# Designing an antibody against a KaiC-like domain

A surface that mixes hydrophobic and charged side chains poses a chemical problem: a binder has to cover the greasy parts without stripping water from charges it cannot pair. The target here, a KaiC-like domain-containing protein from unclassified Candidatus Altiarchaeales, offers such a surface, built mostly from helices. All structures and effects below are computed by comparing predicted complexes, and none is measured.

Target sequence: MIQEIKEKADANDIIGLVIPDIEYDETLVEAAGFLSENYNKILYISINKPYGKLTGKFKKNKINLNKFYFIDCITRTEKDVSSTENCFFASSPRALDEIQTSVLDALRKQEIDMALIDSPSSLLTYYEHADVLQFMHRLMTELIVSGCKGIFPFQKESAGSLKRGVEMFVDEVVFLE

Starting antibody Fv: VH: QVQLVQSGAEVKKPGSSVKVSCKASGGTFSEYLISWVRQAPGQGLEWMGWIIPLFDKTNYAQKFQGRVIITADESSNTAYMELNSLKSEDTAVYYCAKIDLGFDVDPDTPPGFQLDIWGQGTMVTVSS VL: DIVLTQTPLSLPVSLGDQASISCRSSQSVPSSSLYTSLHWYLQKPGQSPKLLIYKISDRFSGVPDRFSGSGSGTDFTLKISRVEAEDLGVYFCSQNSRALRKTFGAGTKLELK

Here is the predicted structure of the unmutated complex.
């Protein structure tokens, strides 16, 4: 199951992951840990999970944090924090242009070969489906032209029509059941 | 309707440089991928590299790495290709061509990242 | 780097003939990929290349339905059901690779017998 993710990611540039909602968080942490052992450096884009919570979970699961660069889109909506060498704090999930620019900057400054976006569905709280699809297409293109692979996980039951729209842009979809 | 208009023909000496311009009319220039492709007389098409102004990013074919510089000026909607240390085998027609990156894409008709519009070409002759 | 091999390099025809041009890629084209897909261009004498077929089989705007593209994996074909005088010229296949790098086939010259 996790091995299938690596096989598809090695053969393709952009893949989608469909993960049952109940298993989503645990499965994504397991996938991130496995990918960190198989790629040089992972860009983890967190739309709705604070950096502190994510890194706490990674440490509990013995995942090497040095294999990651984070973009946190939510913590600055609650706290005044400054970006560090390992994490950029975007002002909010509503700042799509800032998030896009921060990805480009990270790809330029870090030796990132894999990106993991958690989760495109979280943007639907703030945007219409069409706007999220446009953002995702732009993000996928940024990754492609930088020679970086991308993994786009979706919650199977709650992603709705967004999943179908994304399937038109990715190289392969992996269903984790 | 988008058009790509290139600068005029040039005659150059070996060892010199040439800079060809490509001006876009219409569309959103920053969201274009502007690609440069050359064609020696009687030969096929050879990709040289591209620029995406929006991402401030370039990519060069290995054969031209170190000799080609591709730039863009968003204020004038113009891309440039500069080829240095010219040799007689660089005699060719130089084309610019674009991909519209299609960030407002209809999901029912996704782009294929094809070169949809080409400039008229610029003849560069390198002779002693 | 991807290598595209076109056959034949020269295709003499009579008007009204069916024509078939082959393009073989050194790397497989994923069936659903937008970023690494295969395209066809026509360059008429004295003109710039123009887009003909994209994403293997989609006709560009204004391209007659006598043109069709097909193929999968490493093997691709452009067919012209009834060649007309305006179809004469050089046909190039092209493939995007990683980071939207591009490769062209050597070209197939469609010319009168």
């Amino acid at each position: 199951m996790i091995q299938e993710i690596k096989e598809k990611a090695d053969a393709n540039d952009i893949i989608g992951l469909v993960i049952p909602d109940i298993e989503y968080d645990e499965t994504l942490v397991e996938a991130a840990g496995f990918l960190s052992e198989n790629y040089n450096k992972i860009l983890y884009i967190s739309i709705n999970k604070p950096y502190g919570k994510l890194t706490g979970k990674f440490k509990k699961n013995k995942i090497n944090l040095n294999k990651f660069y984070f973009i946190d889109c939510i913590t600055r909506t609650e706290k005044d924090v400054s970006s560090t060498e390992n994490c950029f704090f975007a002002s909010s999930p509503r700042a799509l242009d800032e998030i896009q620019t921060s990805v480009l900057d990270a790809l330029r400054k870090q030796e990132i070969d894999m990106a993991l976006i958690d989760s495109p569905s979280s943007l639907l709280t703030y945007y219409e489906h069409a706007d999220v699809l446009q953002f995702m297409h732009r993000l996928m293109t940024e990754l492609i032209v930088s020679g970086c692979k991308g993994i786009f996980p979706f919650q199977k039951e709650s992603a709705g029509s967004l999943k179908r729209g994304v399937e038109m842009f990715v190289d392969e979809v992996v269903f984790l059941e | 309707q988008v058009q790509l208009v290139q600068s005029g023909a040039e005659v150059k000496k070996p060892g010199s440089s040439v800079k060809v311009s490509c001006k876009a009319s219409g569309g959103t220039f920053s969201e274009y991928l502007i690609s440069w492709v050359r064609q020696a007389p009687g030969q096929g098409l050879e990709w040289m590299g591209w620029i995406i102004p929006l991402f401030d990013k370039t990519n060069y074919a290995q054969k031209f790495q170190g000799r080609v510089i591709i730039t863009a000026d968003e204020s004038s909607n113009t891309a440039y290709m500069e080829l240095n240390s010219l040799k007689s085998e660089d005699t060719a027609v130089y084309y610019c061509a674009k991909i519209d990156l299609g960030f407002d894409v209809d999901p029912d008709t996704p782009p294929g990242f094809q070169l949809d519009i080409w400039g008229q070409g610029t003849m560069v002759t390198v002779s002693s | 780097d991807i290598v595209l091999t076109q056959t034949p390099l020269s295709l003499p025809v009579s008007l009204g003939d069916q024509a078939s041009i082959s393009c073989r890629s050194s790397q497989s084209v994923p069936s659903s990929s937008l970023y690494t897909s295969l395209h066809w261009y026509l360059q008429k004498p004295g003109q710039s290349p123009k887009l003909l077929i994209y994403k293997i089989s989609d006709r560009f705007s204004g391209v007659p339905d006598r043109f069709s593209g097909s193929g999968s994996g490493t093997d691709f074909t452009l067919k012209i059901s009834r060649v007309e005088a305006e179809d004469l010229g050089v046909y190039f296949c092209s493939q995007n690779s990683r980071a939207l790098r591009k490769t062209f086939g050597a070209g197939t010259k469609l010319e009168l017998k």

Binder residues carry H: or L: for the heavy or light chain, each numbered sequentially; unprefixed residues belong to the target. Each design modifies the template, meaning the best design so far.

## Glutamine in place of H:Leu101, aspartate in place of L:Ala99

H:Leu101, in CDR-H3, rests on Thr141, and L:Ala99, in CDR-L3, on Val145. Relative to the template, these edits make a far poorer predicted binder. No reliable docking arrangement emerges. Pressing polar groups against this largely nonpolar patch probably costs hydration, though either edit could be responsible.

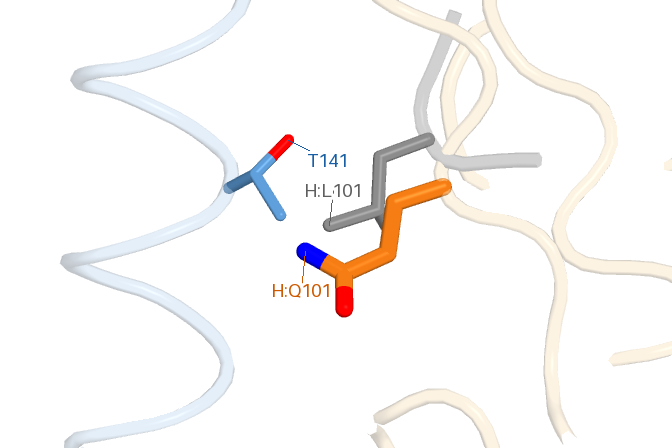
Glutamine (orange) in place of H:Leu101 (gray), beside the target's Thr141 (blue). These views use one predicted model apiece and draw its polar contacts as dashes; only those that persist from model to model count as bonds in the text.

## Leucine in place of H:Phe103, asparagine in place of H:Pro111 and L:Thr36

H:Phe103 lies against His137, Arg138 and Thr141, and its backbone hydrogen-bonds to Gln134. H:Pro111 also meets His137, while L:Thr36 grazes Asp13. This design underperforms the template in the prediction. Leucine retains the other contacts but loses His137, and neither asparagine holds on to the target. Uncovering the histidine is a plausible cost.

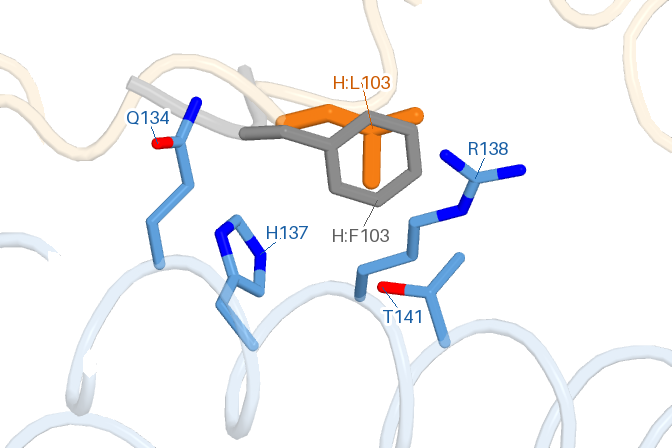
Leucine in place of H:Phe103, with Gln134, His137, Arg138 and Thr141.

## Serine in place of H:Pro53, methionine in place of H:Lys57

In CDR-H2, H:Pro53 has no lasting target contact, and H:Lys57 leans on Val145 and Ser146. Predicted affinity improves, and this design becomes the template. Methionine covers Val145, serine stays off the target, and the backbone of H:Gly102 gains a hydrogen bond to His137. An uncharged chain may suit the valine better, although removing the proline could also help.

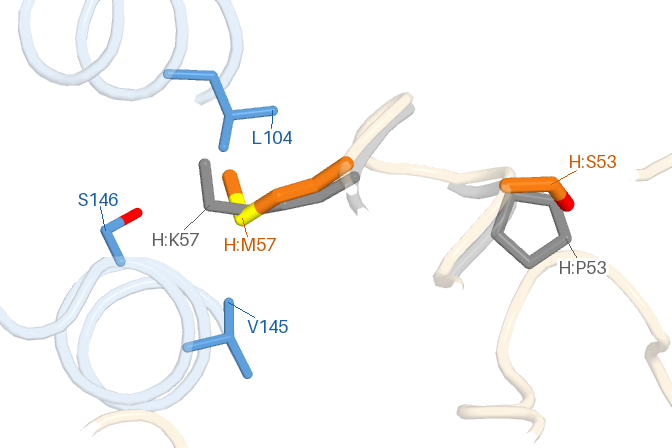
Methionine in place of H:Lys57 and serine in place of H:Pro53, with Leu104, Val145 and Ser146.

## Tyrosine in place of L:Pro30, glutamate in place of L:Tyr35

In CDR-L1, L:Pro30 brushes Ala11 and Asn12. L:Tyr35 contacts Ile14, Ile144 and Asp171 and hydrogen-bonds to the Phe169 backbone. With these edits, binding is expected to drop sharply. The model finds no convincing placement for the antibody. Glutamate may be repelled by Asp13 and Asp171, and the new tyrosine may crowd the loop.

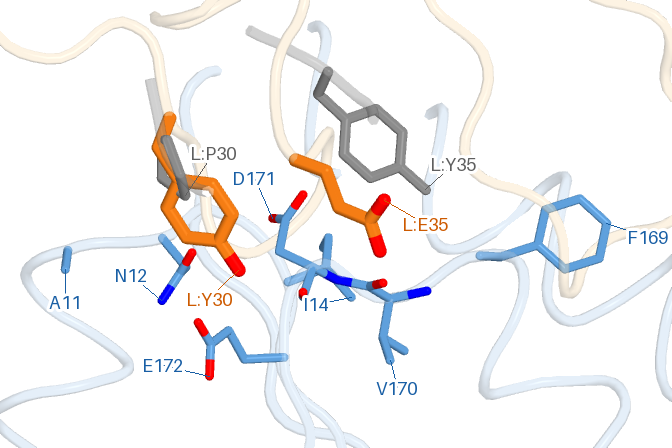
Glutamate in place of L:Tyr35 and tyrosine in place of L:Pro30, overlaid near Ala11, Asn12, Ile14 and Asp171.

## Serine in place of H:Phe103, methionine in place of H:Pro111, phenylalanine in place of L:Tyr35

In the template, H:Phe103 covers His137, Arg138 and Thr141, H:Pro111 meets Phe169, and L:Tyr35 bonds to the Phe169 backbone. Per the model, the edits probably impair recognition severely. The antibody docks differently: serine loses contact, methionine reaches Arg164, and phenylalanine only skims Glu167, Val170 and Asp171. Removing both CDR-H3 rings may unseat the loop, but no edit is isolated.

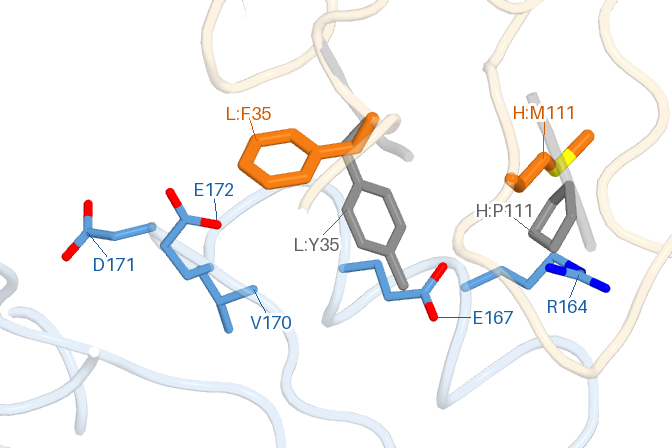
Phenylalanine in place of L:Tyr35 and methionine in place of H:Pro111, with Arg164, Glu167, Val170 and Asp171.

## Phenylalanine in place of H:Leu54, asparagine in place of H:Asp104, serine in place of L:Tyr35

H:Leu54 and H:Asp104 only graze Arg138 and Gln134, respectively, whereas L:Tyr35 spans Ile14, Ile144, Phe169 and Asp171. The edits make a better predicted binder than the template, and all three are carried forward.

Phenylalanine settles against Arg138, and asparagine brushes Phe169. Serine hydrogen-bonds to Asp13 while still touching Ile144. Elsewhere, H:Phe113 gains Ile144, while H:Phe55 loses Leu104 and H:Val105 loses Phe169. A ring suits arginine's flat guanidinium group, and a small hydroxyl suits a carboxylate, so either or both may contribute.

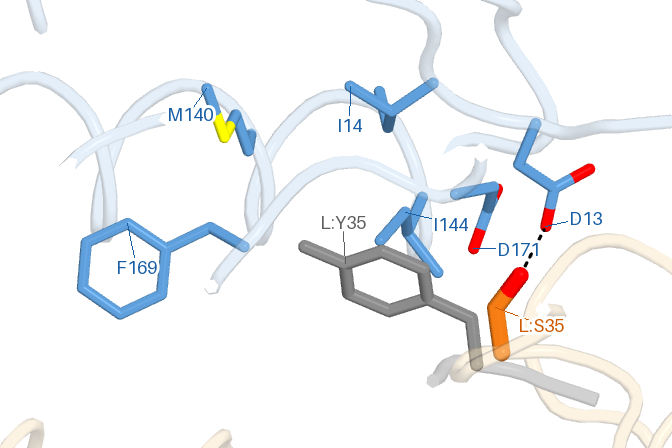
Serine in place of L:Tyr35, with Asp13, Ile14, Ile144, Phe169 and Asp171.

## Glutamate in place of H:Phe54, valine in place of H:Pro111, lysine in place of L:Leu34

H:Phe54 rests on Arg138, and H:Pro111 on His137 and Phe169. L:Leu34 touches Phe169 and bonds through its backbone to Asp171. This design is predicted to fall far short of the template. The antibody shifts, leaving glutamate near Ala130, valine on Arg164 and lysine on Phe175. The salt bridges one might expect with Arg138 and Asp171 do not appear, and lost nonpolar packing may explain the shift.

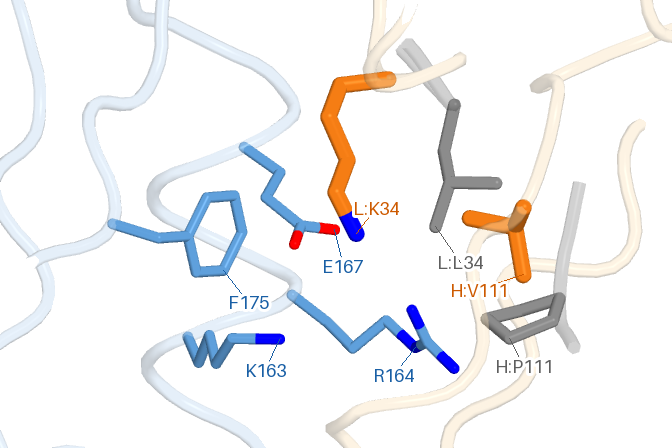
Lysine in place of L:Leu34 and valine in place of H:Pro111, with Lys163, Arg164, Glu167 and Phe175.

## Proline in place of H:Asp106 and H:Thr109

Within CDR-H3, H:Asp106 has no stable target partner, and H:Thr109 just reaches Met168. Computed affinity is essentially unchanged, so the template stays. H:Pro106 meets His137 and Phe169, H:Pro109 stays clear, and neighboring H:Pro107 gains His137. These added contacts bring no evident benefit, for reasons the structure leaves open.

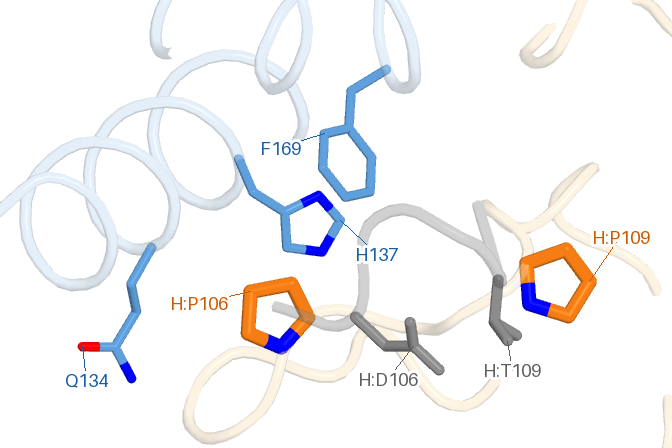
Prolines in place of H:Asp106 and H:Thr109, with Gln134, His137 and Phe169.

## Proline in place of H:Asp108, threonine in place of L:Lys102

H:Asp108 forms a salt bridge with Arg164, while L:Lys102 lies off the interface. With these edits, binding is expected to stay flat, and the template is retained. Proline trades the bridge for packing against Leu133, Gln134 and Phe169; threonine gains no contact. The exchange may be even, or the bridge may be worth little in water.

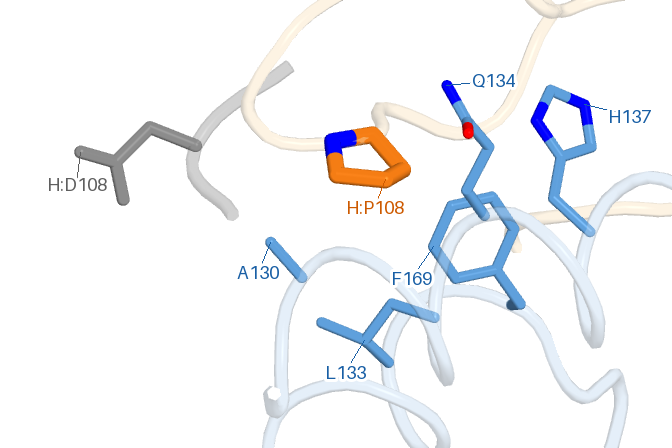
Proline in place of H:Asp108, with Leu133, Gln134, His137 and Phe169.

## Serine in place of H:Phe113, arginine in place of L:Ser33

H:Phe113 covers Ile144, and L:Ser33 lightly touches Asp171. Per the model, the edits probably impair recognition. Arginine lies along Met168 and Phe169 and hydrogen-bonds to the Met168 backbone, but H:Ser113 cannot reach Ile144. L:Leu34 moves from Phe169 to Ile144 and loses its bond to Asp171. The missing ring or the rearranged loop could outweigh arginine's gains.

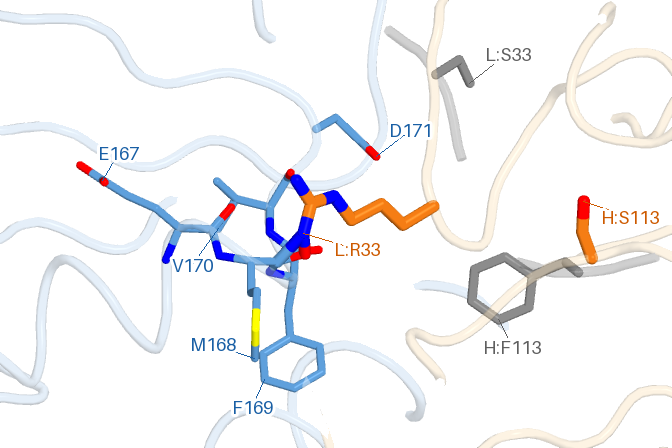
Arginine in place of L:Ser33 and serine in place of H:Phe113, with Met168, Phe169 and Asp171.

## Serine in place of H:Met57, threonine in place of H:Phe103, isoleucine in place of L:Leu34

The original side chains cover Val145, the His137–Arg138–Thr141 patch and Phe169, respectively. Relative to the template, the edits make a poorer predicted binder. Isoleucine preserves leucine's contacts, but serine lets go of Val145 and threonine only skims Gln134 and Arg138. The two smaller heavy-chain residues are therefore the likelier cause.

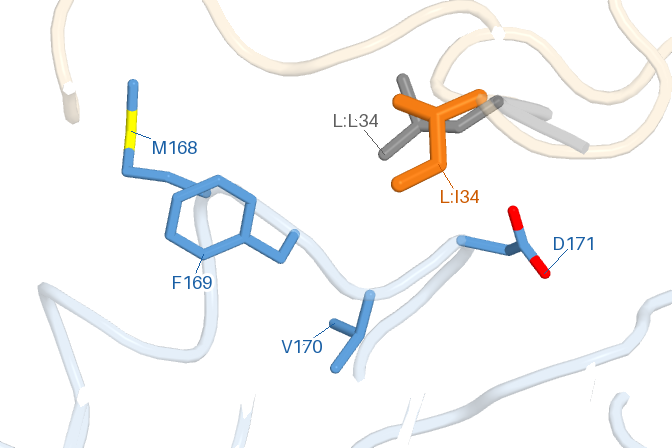
Isoleucine in place of L:Leu34, with Met168, Phe169, Val170 and Asp171.

## Proline in place of H:Asp108 and H:Thr109

H:Asp108 pairs with Arg164, and H:Thr109 brushes Met168. This design roughly matches the template in the prediction and does not replace it. H:Pro108 meets Phe169, and H:Pro109 has no lasting contact. Again the salt bridge appears replaceable.

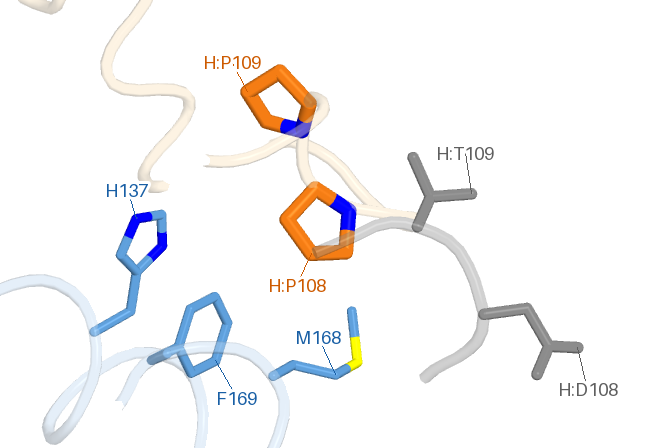
Prolines in place of H:Asp108 and H:Thr109, with His137, Met168 and Phe169.

## Leucine in place of H:Val105, alanine in place of L:Leu34, aspartate in place of L:Ser35

H:Val105 touches Leu133, L:Leu34 touches Phe169, and L:Ser35 hydrogen-bonds to Asp13. Predicted affinity is reduced. The new leucine meets His137, and alanine keeps only the backbone bond to Asp171. Aspartate sits close to both Asp13 and Asp171, so repulsion in place of a hydrogen bond is a likely cause, consistent with the earlier glutamate design.

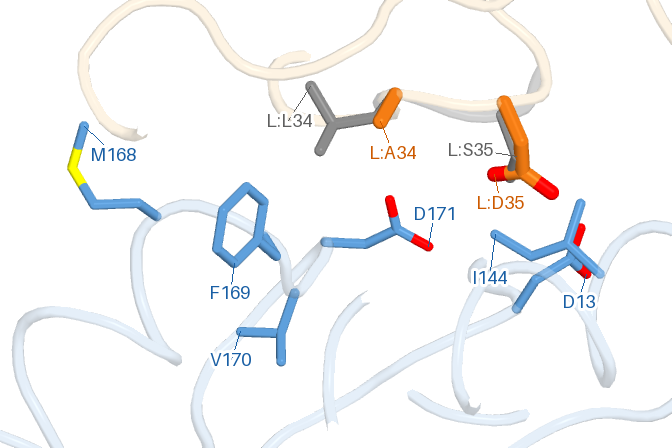
Aspartate in place of L:Ser35 and alanine in place of L:Leu34, with Asp13, Ile144, Phe169 and Asp171.

## Methionine in place of H:Asp108, isoleucine in place of H:Phe113, leucine in place of L:Ala99

H:Asp108 pairs with Arg164, H:Phe113 covers Ile144, and L:Ala99 sits lightly against the stretch from Ile144 to Gly147. With these edits, binding is expected to fall steeply. The antibody docks differently, with leucine against Met140, Ile144 and Phe169 and neither heavy-chain replacement engaged. Alanine's spot may lack room for anything larger, though losing the H:Phe113 ring could also matter.

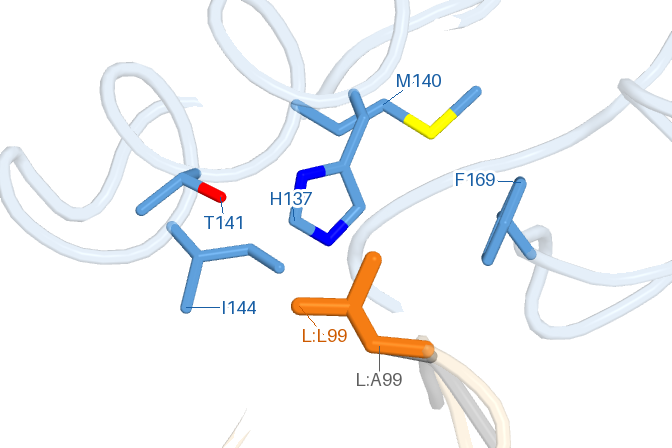
Leucine in place of L:Ala99, with Met140, Thr141, Ile144 and Phe169.

## Proline in place of H:Asp108, serine in place of L:Leu34

H:Asp108 bridges to Arg164, while L:Leu34 contacts Phe169 and Asp171. Per the model, the edits probably leave recognition intact, and the template stands. Proline meets Phe169, which H:Pro111 now leaves, and serine only grazes Asp171. Since this proline has been neutral in other pairings, the leucine side chain seems dispensable, at least alongside it.

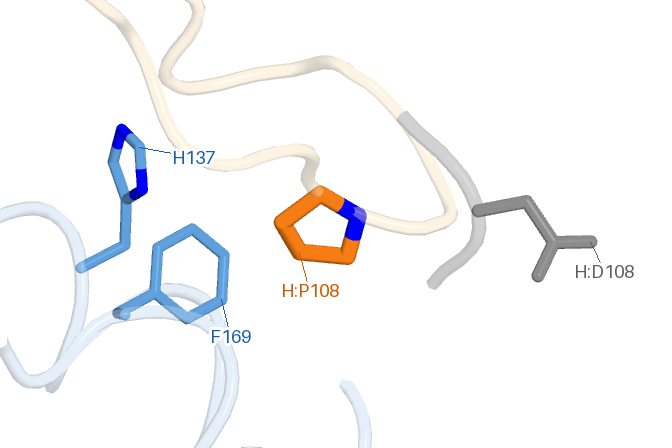
Proline in place of H:Asp108, with His137 and Phe169.

## Tyrosine in place of H:Met57 and H:Val105, isoleucine in place of L:Thr36

H:Met57 rests on Val145 and H:Val105 on Leu133, while L:Thr36 brushes Asp13. The edits make a poorer predicted binder than the template. Both tyrosines keep the old partners, adding Ser146 and Phe169 respectively, and isoleucine presses on Asp13. The contacts do not readily explain the decline, although shielding a carboxylate with hydrocarbon may be costly.

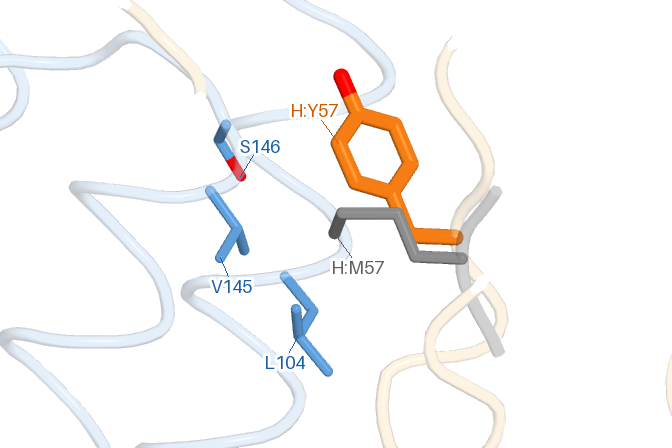
Tyrosine in place of H:Met57, with Leu104, Val145 and Ser146.

## What the target asks of a binder

The best design is the last template, carrying H:Ser53, H:Phe54, H:Met57, H:Asn104 and L:Ser35. Its interface is modelled with confidence, and it is predicted to bind far better than the starting antibody.

Final sequence: VH: QVQLVQSGAEVKKPGSSVKVSCKASGGTFSEYLISWVRQAPGQGLEWMGWIISFFDMTNYAQKFQGRVIITADESSNTAYMELNSLKSEDTAVYYCAKIDLGFNVDPDTPPGFQLDIWGQGTMVTVSS VL: DIVLTQTPLSLPVSLGDQASISCRSSQSVPSSSLSTSLHWYLQKPGQSPKLLIYKISDRFSGVPDRFSGSGSGTDFTLKISRVEAEDLGVYFCSQNSRALRKTFGAGTKLELK

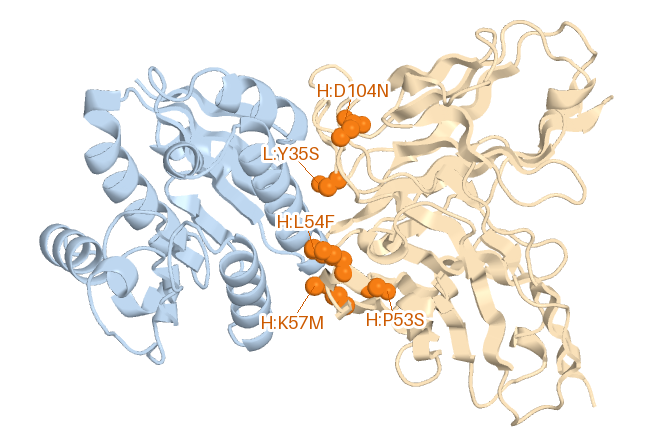
The final complex, with the target pale blue, the binder pale orange and the changed side chains as orange spheres.

The predictions favor nonpolar cover along the helix from His137 to Val145. H:Trp50, H:Ile52, H:Phe55, H:Met57 and L:Leu100 surround Val145, and H:Leu101 meets Thr141. Rings appear preferred at H:Phe54 for Arg138, H:Phe103 for His137 through Thr141, H:Pro111 for His137 and Phe169, and H:Phe113 for Ile144. Every design replacing one of these rings fares worse, though always with other edits present.

At the acidic edge, the predictions favor a small neutral hydrogen-bond donor, L:Ser35, facing Asp13. CDR-H3 accepts proline at positions 106, 108 and 109 without a predicted gain, even at the cost of the Arg164 salt bridge. The predictions argue against negative charge near Asp13 and Asp171, bulk or charge in place of L:Ala99, and small polar side chains over the central helix.